Fitting a nanobody to the helices and loops of a DUF1311 protein

This site posed a mixed chemical problem: nonpolar helical side chains lay alongside charged groups and loop backbone, which is costly to bury without hydrogen-bond partners. The target was a DUF1311 domain-containing protein from Comamonadaceae, and the binder was a nanobody. All structures and changes in binding described here were computed, and none was checked by experiment.

Target sequence: MQRWVVMGLSLWLLAWGAAAQTRGDQAFTCQRAASKIDGLIEDWHAMVLEYQAEAKNPSVLQMWAEHRKGRLKTNFQKHCNRQWENHQAIFVCFSGSVTELGLALCRQVDTNPNDWQYKP

Starting nanobody: QVQLVESGGGLVQAGGSLRLSCAASESISSFFGMGWFRQAPGPEREFVATIANIRGTTYYRNSVKGRFTISRDNAKNTVYLQMNNMKPEDTAVYYCAAIRFDWENGGEEFTYWGQGTQVTVSS

Here is the predicted structure of the unmutated complex.
Amino acid sequence: MQRWVVMGLSLWLLAWGAAAQTRGDQAFTCQRAASKIDGLIEDWHAMVLEYQAEAKNPSVLQMWAEHRKGRLKTNFQKHCNRQWENHQAIFVCFSGSVTELGLALCRQVDTNPNDWQYKP
Amino acid sequence: QVQLVESGGGLVQAGGSLRLSCAASESISSFFGMGWFRQAPGPEREFVATIANIRGTTYYRNSVKGRFTISRDNAKNTVYLQMNNMKPEDTAVYYCAAIRFDWENGGEEFTYWGQGTQVTVSS
């Protein structure tokens, strides 16, 4: 992965190749997923309130609480690395999300029989 | 190019029903999720209902839960919004939306929108 950054590839080749290759990379994926989550959690939390689903979304409530304390990005990245073997598909999905609806829909890709839950 | 075409909007009296349809130009199974949003004068578009296409899970705005039902017909490439017991506050332009992730080309989310269809509920 360092070679991709240092090799001086054209911007277009770097963007296409890096996105395709590095989205499967745990370290990159967890960093990007944490950034997406931190950037969208306020809107995701608001959307969860609209669903009357707070009791069914303890992970969103916990992430929102940590965001308000400025700790979510770091804690989510640690969580993603710790849970990678169990839930990598949902983290890949989070890393590509642009909207809170996209984030919410990512739960459907989790194939682990134990549903993903955010635990710091 | 993905196209979403809404139909079924119109004028209805309070307590009445309408069914909105959203026909997609390609298989709706290729979308990660599809749904309905609405916009009344003034505020931003607001969520109404969504169906997640992998597991079929449905989500509803609180004010429409129990009155509106989202469904899909994969054979017809169509998503429906059945709206029952309609109220004047349901008056809005209703938009169909579809979300896809392009996992082979960066994995980034894309949202496609329909043109909107007007729904007016008279008292």

Numbering ran sequentially along each chain rather than by an antibody scheme. Each mutant was made from, and compared with, the best nanobody so far, called the baseline.

1. I54A+N105L was computed to be unfavorable. In CDR2, Ile54 had packed against target Gln108 and hydrogen-bonded to it through the backbone, while CDR3 Asn105 had no steady partner. Alanine offers less packing surface, but the mutant had no reliable pose in which to test that explanation.

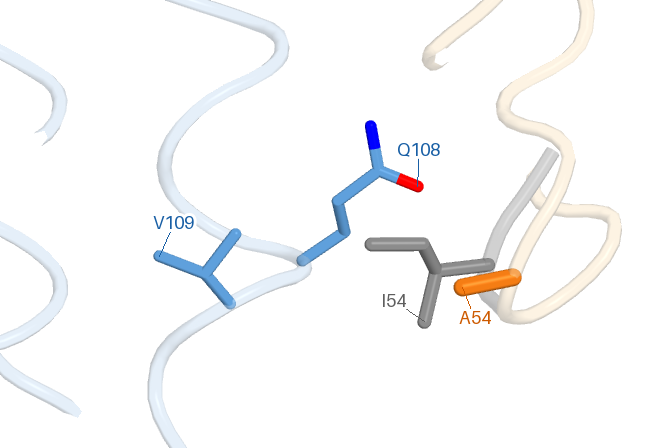
I54A on the earlier design's pose near target Gln108 and Val109, with the old side chain gray, the new one orange and target residues blue. Here and below, any dashes link polar atoms that lie close in one sampled model; the description keeps to bonds found in a majority of the models.

2. Y59I+W103V was computed to be favorable and became the baseline. CDR2 Ile59 kept the tyrosine's packing against target Tyr51, whereas CDR3 Val103 gave up the tryptophan's contacts with target Val92 and Cys93. Neither aromatic ring seemed essential, although the contacts did not explain the gain.

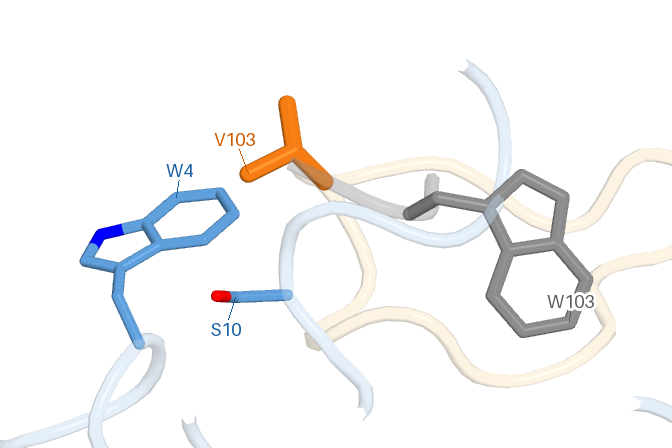
W103V near target Trp4 and Ser10, with the old binder laid onto the new pose.

3. F101G+E108Q was computed to be strongly unfavorable. In CDR3, Phe101 had covered target Trp16, Cys93, Gly96 and Ser97, and Glu108 had formed a salt bridge with target Arg32. The mutant lacked both ring and charge, and either loss might explain why no dependable pose emerged.

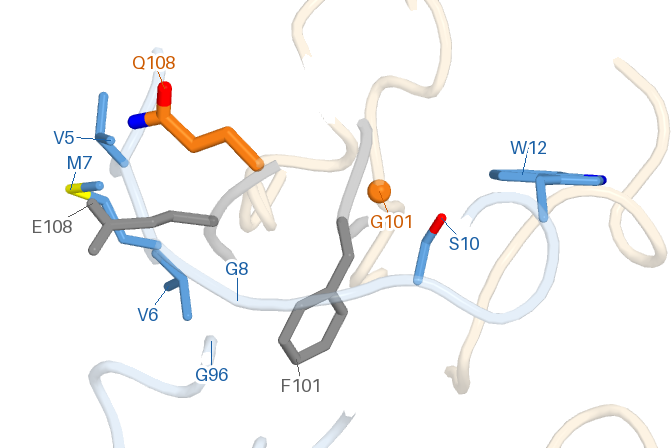
F101G+E108Q, shown with target residues including Met7, Trp12 and Gly96.

4. For E104R+N105D, the change was computed to be unfavorable. Neither CDR3 position touched the target steadily before or after. Yet the pose shifted, separating binder Phe101 from target Trp16 and breaking the hydrogen bond from binder Asn62 to the target Glu50 backbone. The altered charges may have acted indirectly through the loop's shape.

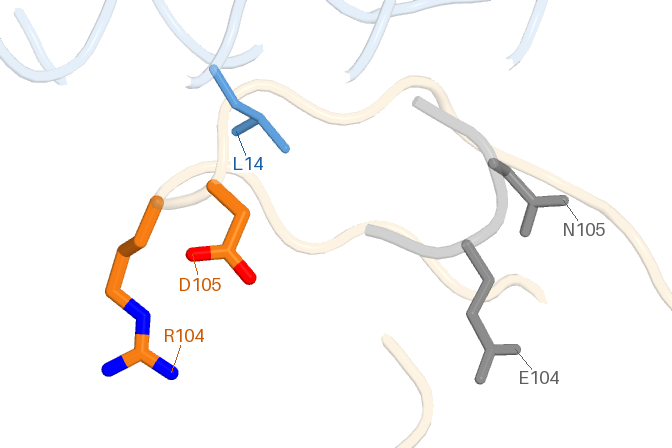
E104R+N105D near target Leu14, with the old binder laid onto the new pose.

5. T50N+I54Y was computed to be highly unfavorable, leaving no trustworthy pose. CDR2 Thr50 had rested against target Leu101, and Ile54 against target Gln108. A polar amide may have suited the leucine poorly, or the larger ring may have crowded the glutamine.

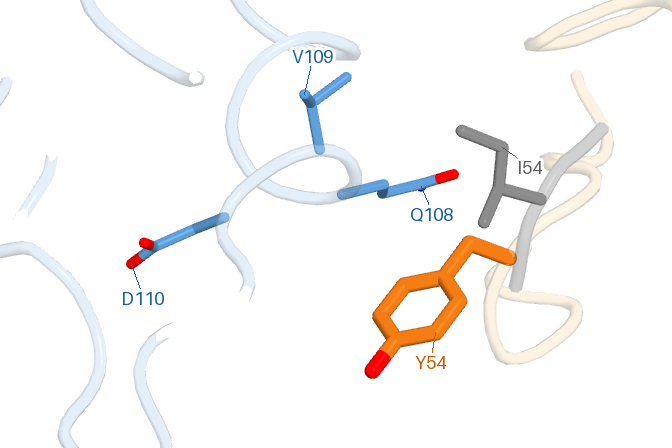
I54Y with target Gln108, Val109 and Asp110.

6. Combining F32N+A52Y was computed to be very unfavorable. CDR1 Phe32 had spanned target Trp16, Cys93, Leu105, Cys106, Gln108 and Val109, a largely nonpolar patch that asparagine would cover poorly. CDR2 Ala52 had lain against target Gln108, perhaps with no room for tyrosine. Without a credible pose, both explanations remained inferences.

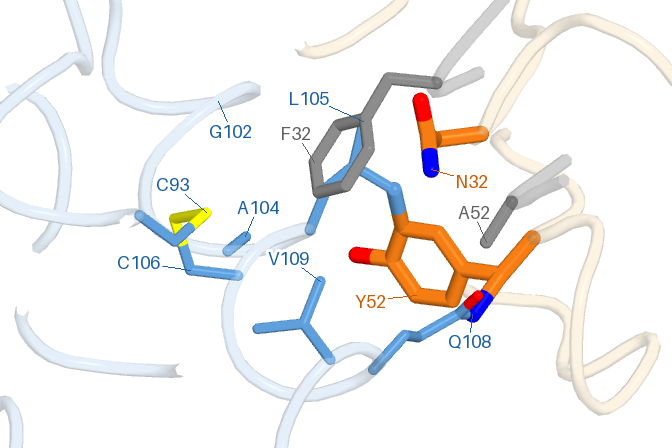
F32N+A52Y among target residues including Cys93, Leu105, Gln108 and Val109.

7. G33T+R55Y was computed to be strongly unfavorable, and its placement was uncertain. CDR1 Gly33 had only grazed target Leu105, while CDR2 Arg55 had packed against target Gln108 and hydrogen-bonded to the backbone of that residue and Asp110. Tyrosine cannot match arginine's array of donors, and threonine may also have strained a position suited to glycine.

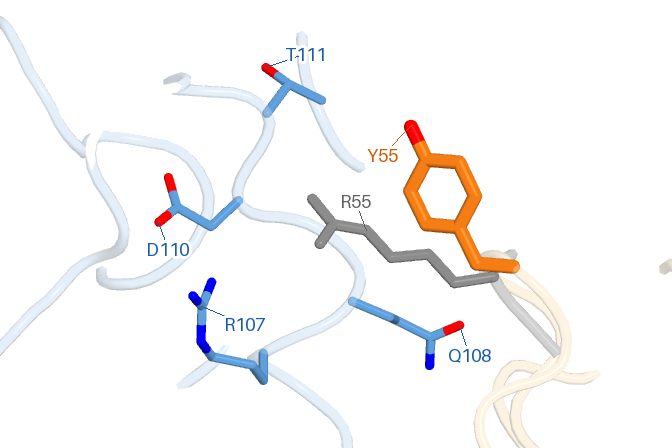
R55Y on the earlier design's pose, with target Arg107, Gln108 and Asp110.

8. The effect of R55E+E109T was computed to be severely unfavorable, with no pose settled enough to interpret. Glutamate at binder position 55 could not replace arginine's donors. CDR3 Glu109 had bonded backbone to backbone with target Gly96, packed along Ser97 to Thr99, and hydrogen-bonded to the Val98 and Thr99 backbone and the Thr99 side chain. Threonine was probably too short to reproduce this network.

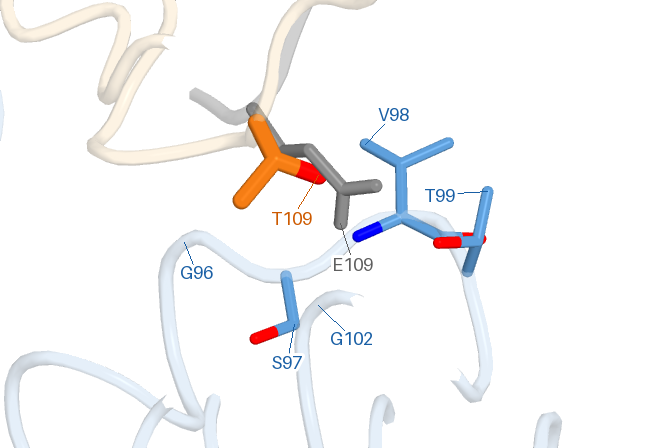
E109T on the earlier design's pose, beside target Gly96 to Thr99.

9. G107N+E108D was computed to be highly unfavorable. In CDR3, Gly107 had brushed target Gly96, and Glu108 had paired with target Arg32. Aspartate kept the charge but shortened its reach, while asparagine reduced backbone freedom. Either could have disturbed the loop, but the pose was too doubtful to tell.

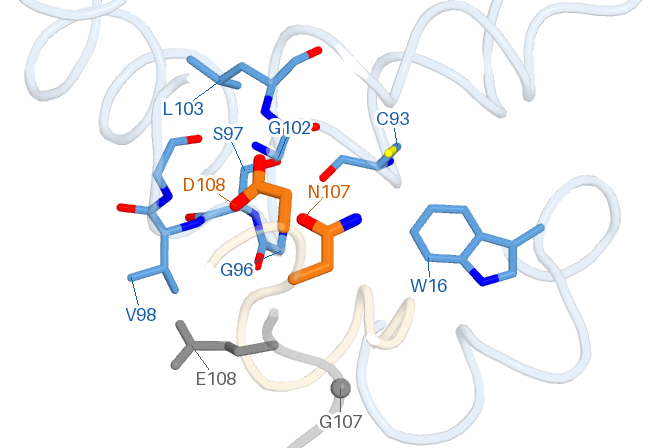
G107N+E108D on the earlier design's pose, with target residues including Trp16, Gly96 and Val98.

10. T111W was computed to be favorable and was carried forward. CDR3 Thr111 had made no steady contact, but tryptophan reached target Leu101, while binder Ile99 switched from that leucine to target Leu105. The gain belonged to this one mutation, probably because the indole buried more nonpolar surface.

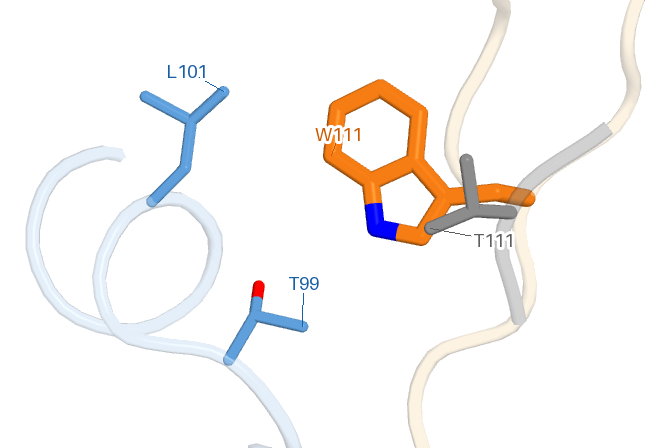
T111W with target Thr99 and Leu101.

11. T50L+F101Y was computed to be favorable, giving a new baseline. CDR2 Leu50 retained threonine's contact with target Leu101 and added Leu105. CDR3 Tyr101 kept the ring's packing on target Cys93, Gly96 and Ser97, and gained hydrogen bonds to Ser97 and the Gly102 backbone. Both the nonpolar coverage and the added hydroxyl made chemical sense, but their contributions were not separated.

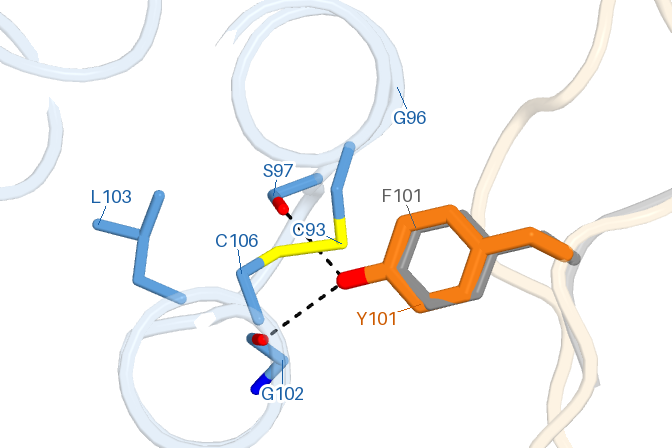
F101Y among target residues including Cys93, Gly96, Ser97 and Gly102.

12. T57I+N105D was computed to be about neutral, so the baseline stood. CDR2 Ile57 packed against target Arg107 and Gln108, where threonine had made no steady contact, and CDR3 position 105 still had no partner. Binder Ile54 gained target Leu9, but binder Ile99 lost target Leu105, so the changes may have cancelled.

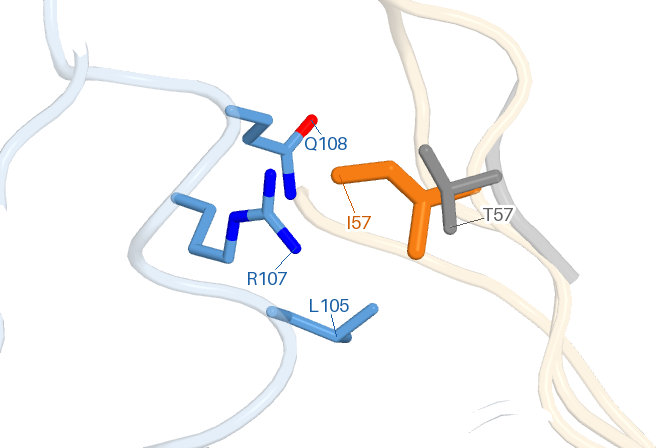
T57I near target Leu105, Arg107 and Gln108, with the old binder laid onto the new pose.

13. E108D+E109K was computed to be strongly unfavorable. Binder Glu108 had formed salt bridges with target Arg32 and Lys36. In the shifted pose, Asp108 left them and took over Glu109's hydrogen bonds to target Val98 and Thr99, while Lys109 touched only Val98. Binder Phe37 also lost target Leu101. Apparently one acid could not do the work of two.

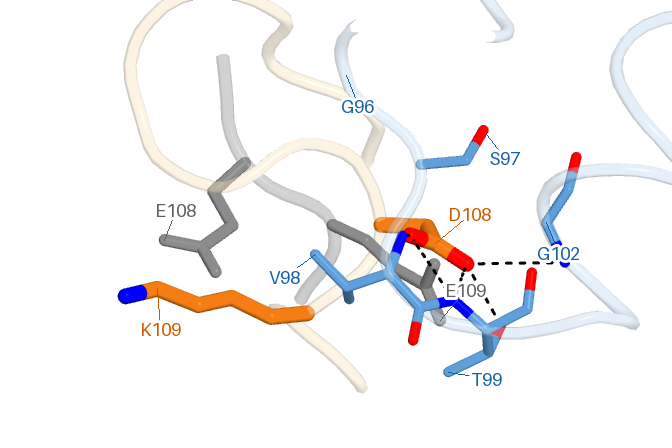
E108D+E109K beside target Gly96 to Thr99, with the old binder laid onto the new pose.

14. T57I+R100K was computed to be favorable and replaced the baseline. Ile57 again added packing against target Arg107 and Gln108, while CDR3 position 100 had no steady contact as arginine or lysine. Binder Tyr101 gained packing on target Gly102, and binder Ile99 lost target Leu105. Since T57I had also appeared in a neutral mutant, its companion mutation seemed to matter, for reasons the contacts left unclear.

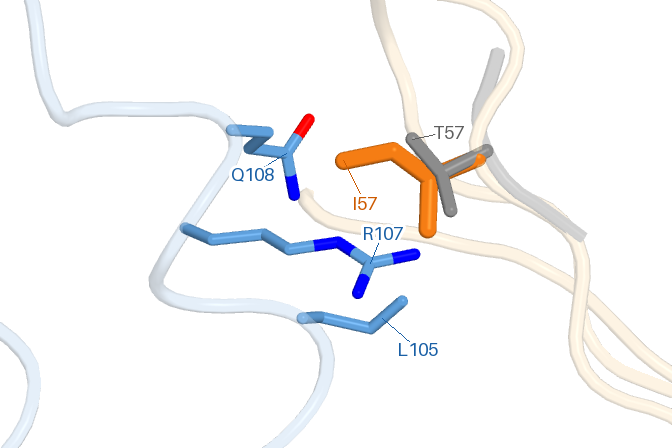
T57I with target Arg107 and Gln108, the old binder laid onto the new pose.

15. E109D was computed to be very unfavorable. Binder Asp109 kept all of glutamate's contacts with target Gly96 to Thr99. Elsewhere, binder Phe32 lost target Trp12, while binder Asn62 and Glu108 gained contacts. These changes did not explain so large a penalty, though the shorter side chain may have held the same bonds with poorer geometry.

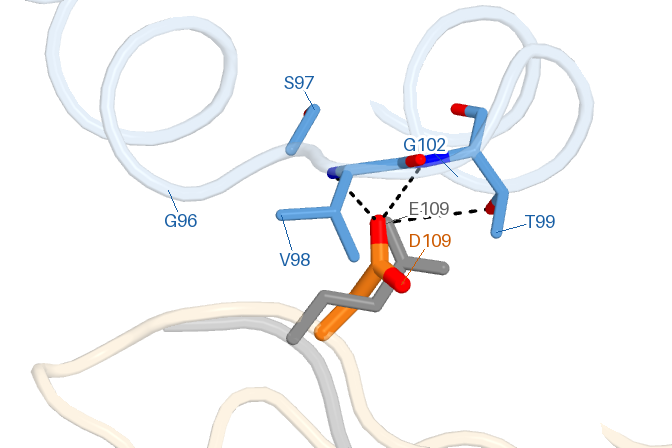
E109D with target Gly96, Ser97, Val98 and Thr99.

The best design was mutant 14, carrying T50L+T57I+Y59I+R100K+F101Y+W103V+T111W. It was computed to be far more favorable than the start, and its interface was modelled with confidence.

Final nanobody: QVQLVESGGGLVQAGGSLRLSCAASESISSFFGMGWFRQAPGPEREFVALIANIRGITIYRNSVKGRFTISRDNAKNTVYLQMNNMKPEDTAVYYCAAIKYDVENGGEEFWYWGQGTQVTVSS

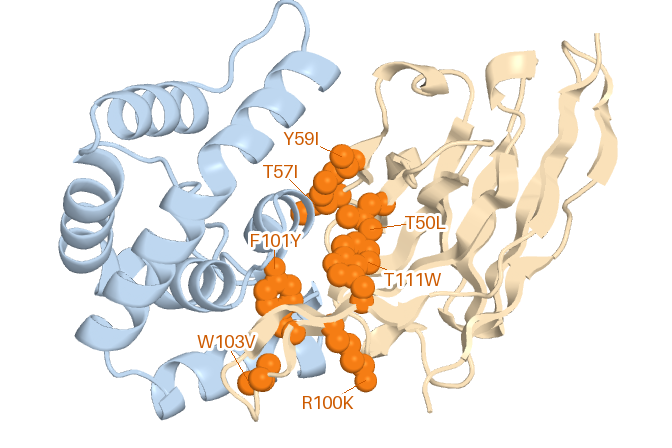
The final complex, with the target pale blue, the binder pale orange and side chains that differ from the start as orange spheres.

The predictions favored nonpolar coverage of the target's helices: Phe32 across the patch from target Cys93 to Val109, and Leu50 and Trp111 against target Leu101. Binder Tyr101 supplied a ring with a hydroxyl near target Ser97 and Gly102. Around target Gln108, the preferred design had small Ala52, aliphatic Ile54 and Ile57, and Arg55 as a donor to the backbone. Its framework contributed Phe47 against target Tyr51 and Arg61 paired with target Glu50.

The predictions also favored two full-length glutamates, Glu108 for target Arg32 and Lys36, and Glu109 for the target's Gly96 to Thr99 segment. They argued against shortening or replacing these acids, removing the rings at binder positions 32 and 101, replacing Arg55, or putting tyrosine at 52 or 54. Most of these warnings rested on paired mutations, with only the benefit of T111W and the cost of E109D established individually in the calculations.